A nanobody against a Fagaceae cystatin domain-containing protein

The nanobody in this study covers a mixed surface of helix, strand and loop on a cystatin domain-containing protein from Fagaceae. Aromatic rings and prolines lie there beside charged and polar side chains. Every structure and binding verdict that follows comes from computation, not measurement.

Target sequence: MKAQKYCYYLFLLTLLILPIYATDFGGKPGVRGKHGWKPIKNIKDPYVKGIADFALFESNKRLHFNLLFEGVLRGQTRSSNGTYFRLVVAAKNGAHIRNYRTVVFEQPWADLRKLVYLIAFKKH

Starting nanobody: QVQLVESGGALVQPGGSLRLSCAASGFIFSSSDMRWYRQAPGKEREWVAYIRYNGDQTSYEDSVKGRFTISRDDARNTVYLQMNSLKPEDTAVYYCAKRDWIRGGRTSTSWGQGTQVTVSS

Modelled complex:
């Protein structure tokens, strides 16, 4: 599957970054884990949908996919000179709806929005 | 459509304080990031402050950090800029702004009419 190959590559890149963020639940004083990921209160907020739409648009553009938004299931934010959005997004891929984990970084005052990764949720 | 109306600009002495207001309509204010910009005579418009749609993050241009505070009141569809320790270099027309992401990763900005702030002895 084309998305699996690039999702795997993006997954490897996040392994270099994620150890810092993955320790949020047990981090030491002064580690970002203490001020880590906050749940998004209104997951249906149009702003959050805008982040998900951007993630799917960027993935479709880069990988020539046609993922179609279905919903945002849950998500968190983290502040670090900007905002990371970590979302679980349901999207239609051909005939099937799959869940995707995605991280988008924004620095809105600098007009910056980047897809960090989008990875298919394994259900098989 | 989008309307942004700034108010509260005035002539103040150096070291003084001023609070600007921006009344917003024509869009879902509580789901929108809000910004202040300023433009001094003969200069380009520059970003001043940012507040996220849910109010949990703010950011400031370096020269105003510690002196200016952006805030929002979603019940009144209003964003504020509290300006303390004003300096002559803060003299500018202040604009409230709404930026939207559009296709291709570009942005579109809706502006208010501006409000004049003059800091002079």
């Amino acid at each position: 599957m084309k998305a699996q190959k690039y999702c795997y590559y993006l997954f490897l890149l996040t392994l270099l970054i994620l150890p810092i963020y993955a320790t949020d639940f047990g981090g030491k004083p002064g580690v970002r884990g203490k001020h880590g990921w906050k749940p998004i209160k209104n997951i249906k907020d149009p702003y959050v949908k805008g982040i998900a739409d951007f993630a799917l648009f960027e993935s479709n553009k880069r990988l020539h996919f046609n993922l179609l938004f279905e919903g945002v299931l849950r998500g968190q934010t983290r502040s670090s000179n900007g905002t990371y959005f970590r979302l679980v997004v349901a999207a239609k891929n051909g005939a099937h709806i799959r869940n995707y984990r995605t991280v988008v970084f924004e620095q809105p005052w600098a007009d910056l929005r980047k897809l960090v990764y989008l990875i298919a949720f394994k259900k098989h | 459509q989008v309307q942004l109306v700034e108010s509260g600009g005035a002539l103040v002495q150096p070291g003084g304080s001023l609070r600007l207001s921006c009344a917003a309509s024509g869009f879902i204010f509580s789901s929108s990031d809000m910004r202040w910009y300023r433009q001094a005579p003969g200069k380009e418009r520059e970003w001043v402050a940012y507040i996220r749609y849910n109010g949990d993050q703010t950011s400031y241009e370096d020269s105003v950090k510690g002196r200016f505070t952006i805030s929002r009141d979603d019940a009144r569809n209003t964003v504020y800029l509290q300006m303390n320790s004003l300096k002559p270099e803060d003299t500018a027309v202040y604009y409230c702004a709404k930026r939207d992401w559009i296709r291709g990763g570009r942005t579109s900005t809706s502006w208010g009419q501006g409000t004049q702030v003059t800091v002079s002895s």

At the start, binder S31, D33 and Y53 gather around target D45, P46 and Y47, where a helix begins. Binder R52 and Q57 hydrogen-bond to target T83 on a strand. Binder R35, W47, Y50, S59, R99 and W101 meet the target stretch from P108 to R113, mostly loop. Each candidate carries swaps in the binder and is compared with the reference, the best design so far.

Per the model, binding after S31F, D33G and R103F moves far below that of the starting design. In the reference, binder S31 hydrogen-bonds to target D45 and rests against P46, binder D33 bonds to target Y47, and binder R103 grazes target F57. The candidate has no reliable pose. Phenylalanine and glycine cannot supply those side-chain hydrogen bonds, which may explain the decline.

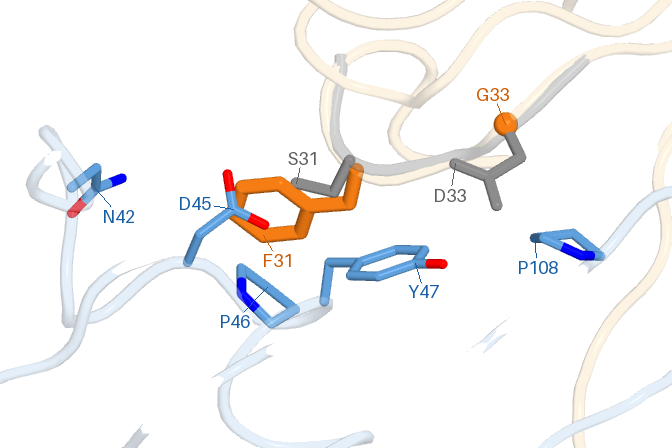
S31F and D33G overlaid on the reference pose near target D45, P46 and Y47, with old side chains gray, new ones orange and target residues blue. Dashes in these pictures mark polar contacts in a single prediction; some don't hold up in repeat predictions, and the text doesn't count them.

The predicted affinity of the I28V, Y50W and T107R candidate rises above the reference. Binder T107 only brushes target D111, whereas arginine lies against it, forms a salt bridge and hydrogen-bonds to its backbone. Binder W50 covers target P108 and W109 as tyrosine did, with a broader ring. Binder V28 gives up a faint touch on target P46, and binder R35 loses its packing against target P108. Either the arginine or the larger ring could account for the gain. All three swaps enter the new reference.

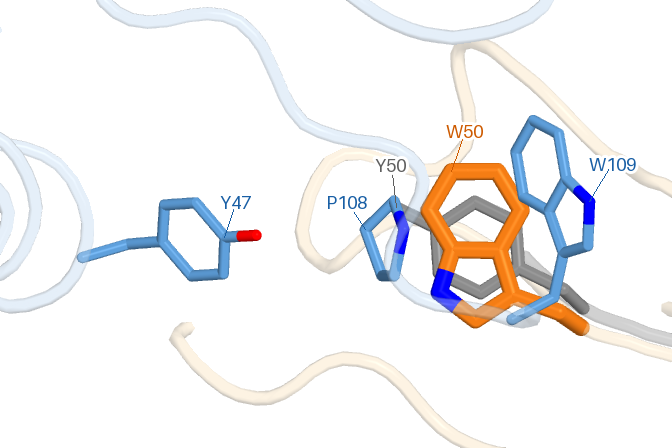
Y50W beside target Y47, P108 and W109.

Introduced into this binder, R35L, Y53L and R107K are a large setback for predicted binding. The reference uses binder R35 to bond to the backbone of target P108, binder Y53 to cover target D45 and Y47, and binder R107 to pair with target D111. Lysine keeps the charge, but the leucines offer neither a side-chain hydrogen bond nor a flat ring. The candidate cannot be placed with confidence, so the cause stays open.

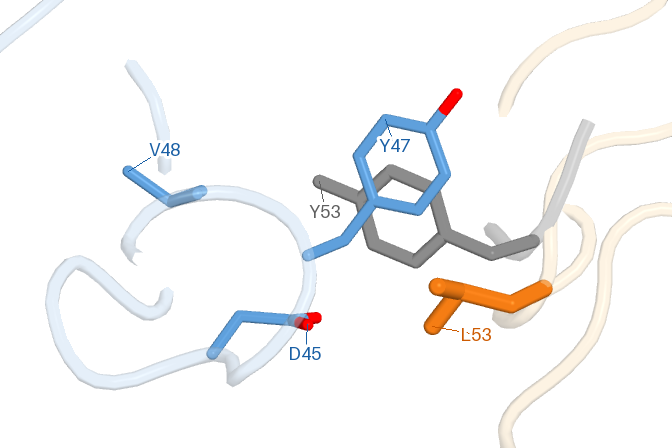
Y53L beside target D45, Y47 and V48.

With S31H, Y53R and R107N, computed affinity is greatly diminished versus the reference. The swaps alter binder S31 and Y53, both in contact with target D45, and remove the charge that binder R107 presents to target D111. No dependable complex emerges. An arginine near an aspartate looks attractive on paper, but it does not rescue this combination.

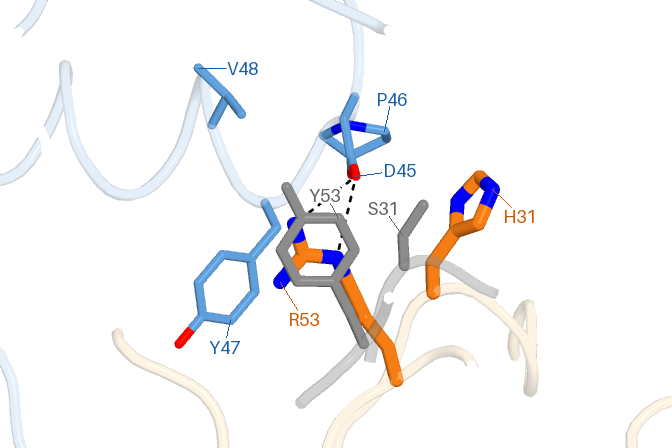
Y53R and S31H near target D45, P46 and Y47.

Modelled binding after W50Y, R99S and G105A moves sharply downward from the reference, and the binder finds no settled position. Beforehand, binder W50 lies on target P108 and W109, binder R99 forms a salt bridge with target D111, and binder G105 has no lasting contact. Since tyrosine at binder position 50 is compatible with the starting complex, the loss of R99 is a reasonable suspect, though it is not tested alone.

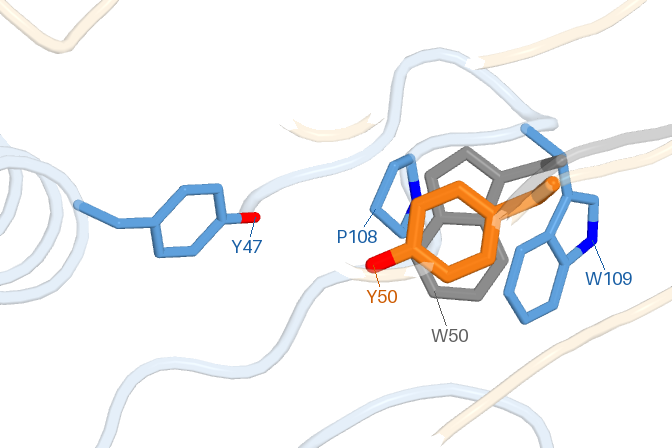
W50Y beside target Y47, P108 and W109.

The S30A and R52Q candidate's affinity is expected to exceed that of the reference. Binder position 30 skims target D45 both before and after. Binder Q52 keeps the hydrogen bond to target T83 while giving up arginine's packing there and its salt bridge with target E106. Nearby, binder Y53 gains contact with target F85 and binder Q57 bonds to target S79. Binder D33 loses its hold on target Y47 but also escapes the like charge of target E106. The smaller glutamine may let CDR2 settle more comfortably. Both swaps are carried forward.

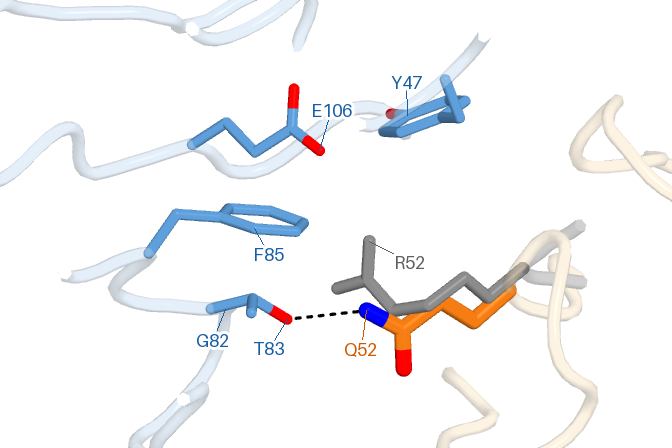
R52Q among target Y47, T83, F85 and E106.

Together, R35M, W50E and Y53V are a severe setback for predicted binding. In the reference, binder R35 and W50 hold target P108, W50 also meets target W109, and binder Y53 lies across target D45, Y47 and F85. The candidate yields no trustworthy pose. It strips away aromatic surface and puts an acid where the target presents nonpolar rings, either of which could be costly.

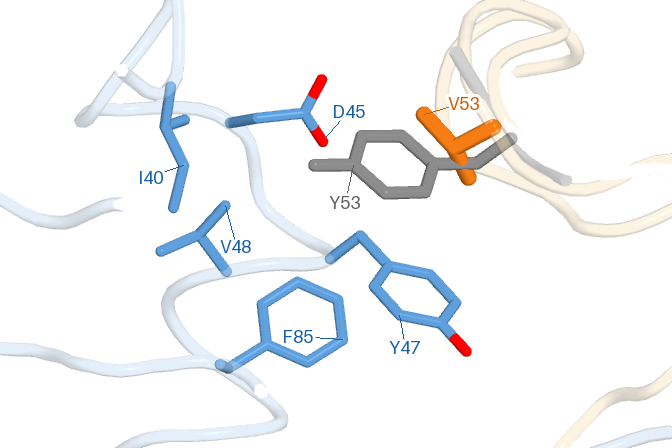
Y53V overlaid on the reference pose near target D45, Y47 and F85.

R99Y and R107I leave computed affinity diminished versus the reference. Both binder arginines form salt bridges with target D111. Afterward, binder Y99 hydrogen-bonds to that aspartate and leans on target P108, while binder I107 simply rests against the aspartate. Binder D33 regains target Y47, along with its unfavorable closeness to target E106. The loop is still contacted, so the decline suggests that target D111 prefers a positive partner somewhere on the binder.

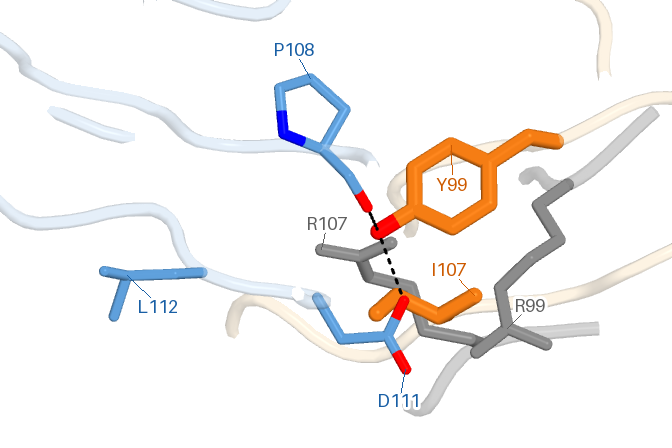
R107I and R99Y near target P108, D111 and L112.

Per the model, binding after V28I, W101Y and R107D moves upward from the reference. Binder Y101 keeps tryptophan's contact with target R113 and also reaches target Y47, and binder I28 again brushes target P46. Binder D107 has no steady contact, so everything arginine did at target D111 from that position is lost. However, binder R35 now forms a salt bridge with target D111 alongside binder R99. This change of partner may compensate, with the tyrosine adding useful packing. The candidate becomes the reference.

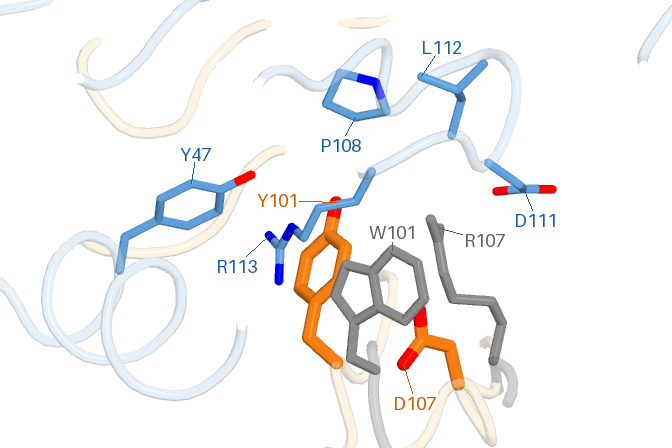
W101Y and R107D near target Y47, D111 and R113.

The predicted affinity of the W50L and S59Y candidate sinks far below the reference. Binder L50 still touches target P108 but no longer reaches target W109, which binder Y59 contacts as serine did. Elsewhere, binder Y101 loses target Y47, binder D33 bonds to it while nearing target E106, and binder R99 presses closer to target D111. A ring at binder position 59 apparently does not replace one at 50, and its bulk may carry a cost of its own.

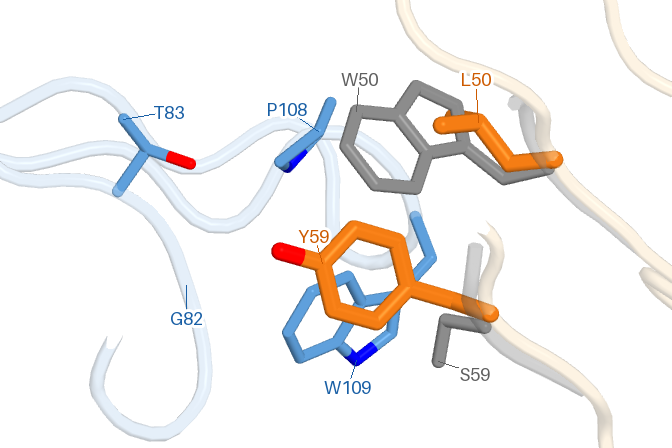
W50L and S59Y near target T83, P108 and W109.

Introduced into the reference, W50Y, R99K and Y101W are a major setback for modelled binding. Binder Y50 still covers target P108 and W109, and binder K99 keeps the salt bridge to target D111. Binder W101 retains target R113 but trades target Y47 for D111, while binder R35 loses its bridge to that aspartate and settles against target P108. The larger ring may disturb the charge pairing, although these modest shifts do not fully explain so large a drop.

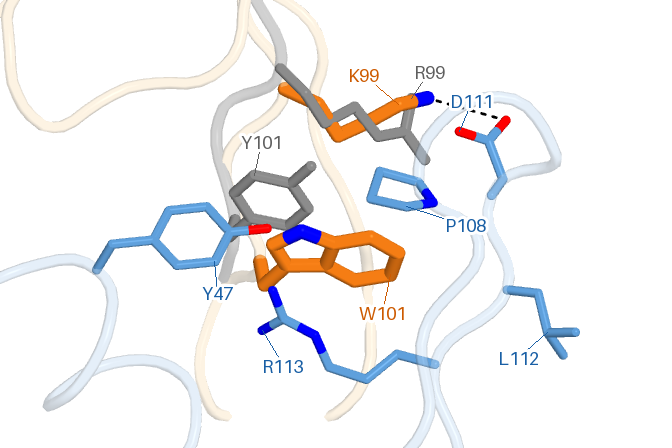
Y101W and R99K near target Y47, D111 and R113.

With Y53V and R103L, expected affinity is much diminished. In the reference, binder Y53 spans target D45, Y47 and F85, and binder R103 lies against target F57 on the helix. No convincing pose is found for the candidate. A short, branched valine probably cannot cover what the tyrosine ring does, but a contribution from the leucine cannot be excluded.

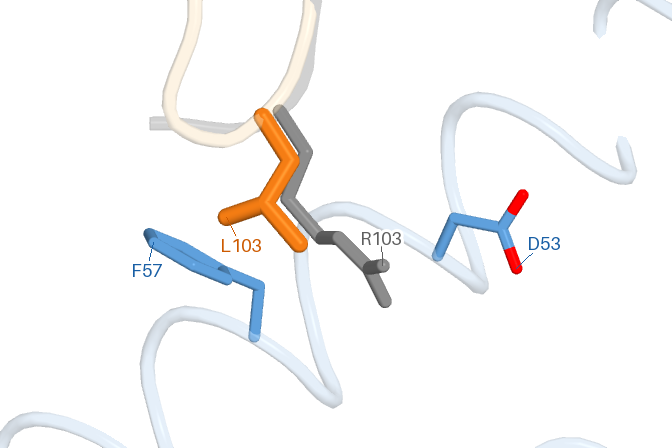
R103L overlaid on the reference pose beside target D53 and F57.

Computed binding after S31K and Y53L moves steeply downward, leaving the binder's placement uncertain. Both swaps fall at the start of the target helix, where binder S31 bonds to target D45 and binder Y53 meets target D45, Y47 and F85. Lysine may be too long for the serine's place despite its complementary charge, and leucine offers hydrophobicity without the ring's shape.

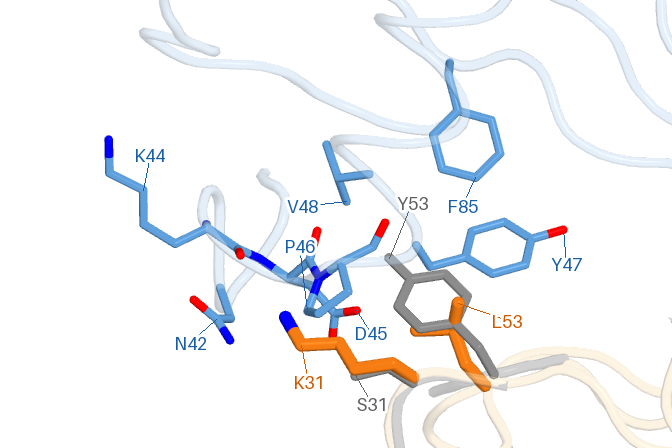
Y53L and S31K overlaid on the reference pose near target D45, P46, Y47 and F85.

The D56A and S59A candidate's predicted affinity falls far short of the reference. Binder A56 loses the aspartate's salt bridge with target K38 and makes no lasting contact in its place. Binder A59 still touches target W109, and binder R99 gains packing against target D111. The missing charge pair is the most visible explanation, though the serine hydroxyl disappears in the same step.

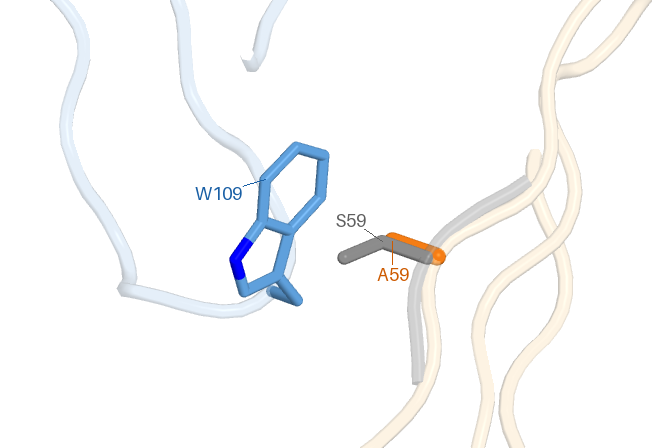
S59A beside target W109.

In this binder, D56K and S59M are a heavy setback for modelled binding, and no firm pose results. Lysine puts a positive charge where binder D56 pairs with target K38, plausibly turning attraction into repulsion. Methionine also needs more room than binder S59 occupies against target W109.

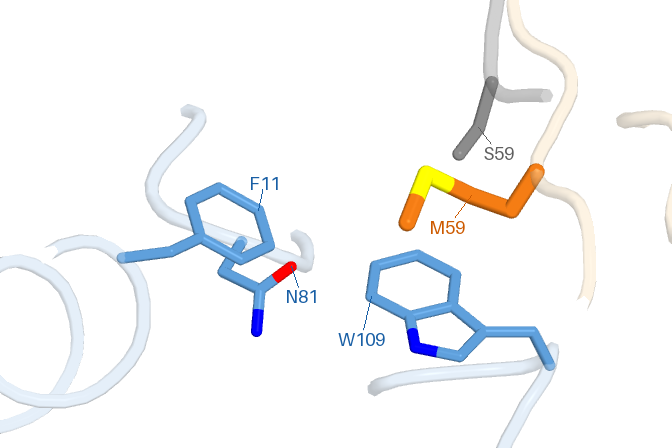
S59M near target F11, N81 and W109.

S31L, R35W and Y101M leave predicted affinity greatly reduced versus the reference. They remove the binder hydroxyl that bonds to target D45, the arginine that links target P108 and D111, and the ring that touches target Y47 and R113. With so much changed and no credible complex to inspect, the loss cannot be assigned to any one swap.

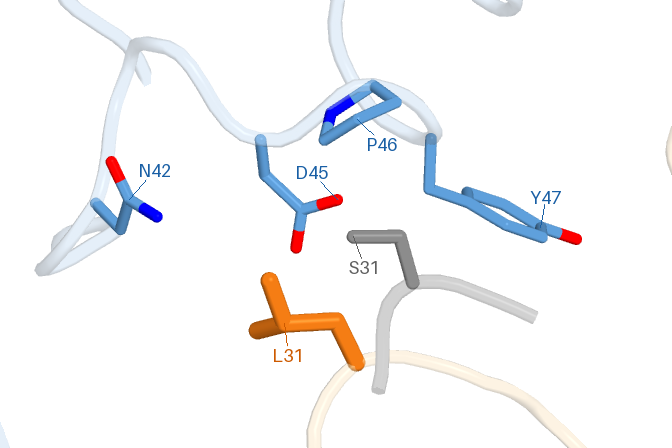
S31L near target D45, P46 and Y47.

Per the model, binding after Q52S, Y101V and R103W drops far below the reference. Binder S52 no longer bonds to target T83, and binder V101 loses target Y47 and only grazes R113. Binder W103 keeps target F57 and adds target D53, and binder R99 gains packing against target D111. The added contact along the helix seems unable to make up for shortening the other side chains.

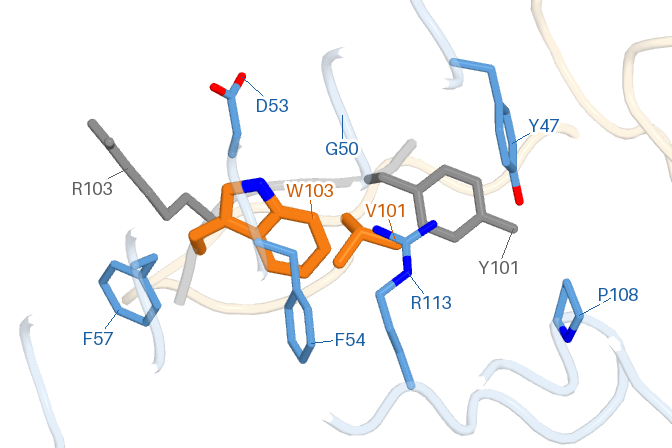
R103W and Y101V near target Y47, D53, F57 and R113.

The best design overall is the reference established by V28I, W101Y and R107D. It differs from the start by S30A, Y50W, R52Q, W101Y and T107D. Its interface is modelled with confidence, and its predicted binding is far better than that of the starting nanobody.

Final nanobody: QVQLVESGGALVQPGGSLRLSCAASGFIFASSDMRWYRQAPGKEREWVAWIQYNGDQTSYEDSVKGRFTISRDDARNTVYLQMNSLKPEDTAVYYCAKRDYIRGGRDSTSWGQGTQVTVSS

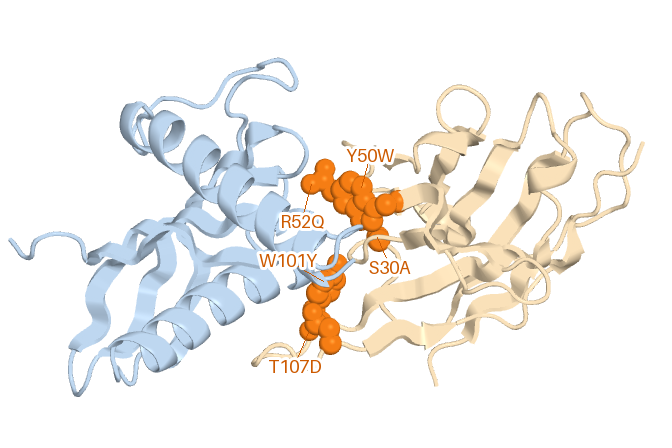
The whole final complex, with the target pale blue, the binder pale orange and side chains that differ from the start as orange spheres.

The predictions favor a binder that lays aromatic rings on this target's exposed rings: W50 on target P108 and W109, supported by binder W47; Y53 across target D45, Y47 and F85; and Y101 between target Y47 and R113. Around these they favor small or neutral polar side chains, with binder S31 at target D45, binder Q52 and Q57 at target T83, and binder S59 beside target W109. They also favor matched charges, with binder R35 and R99 at target D111 and binder D56 at target K38. Binder position 107 need not be positive when those arginines serve the aspartate.

Because the swaps come in groups, each preference is an inference. On that footing, the predictions argue against aliphatic replacements for the rings at binder positions 50, 53 and 101, against bulky residues at 31 and 59, and against removing the charges at 35, 56 and 99.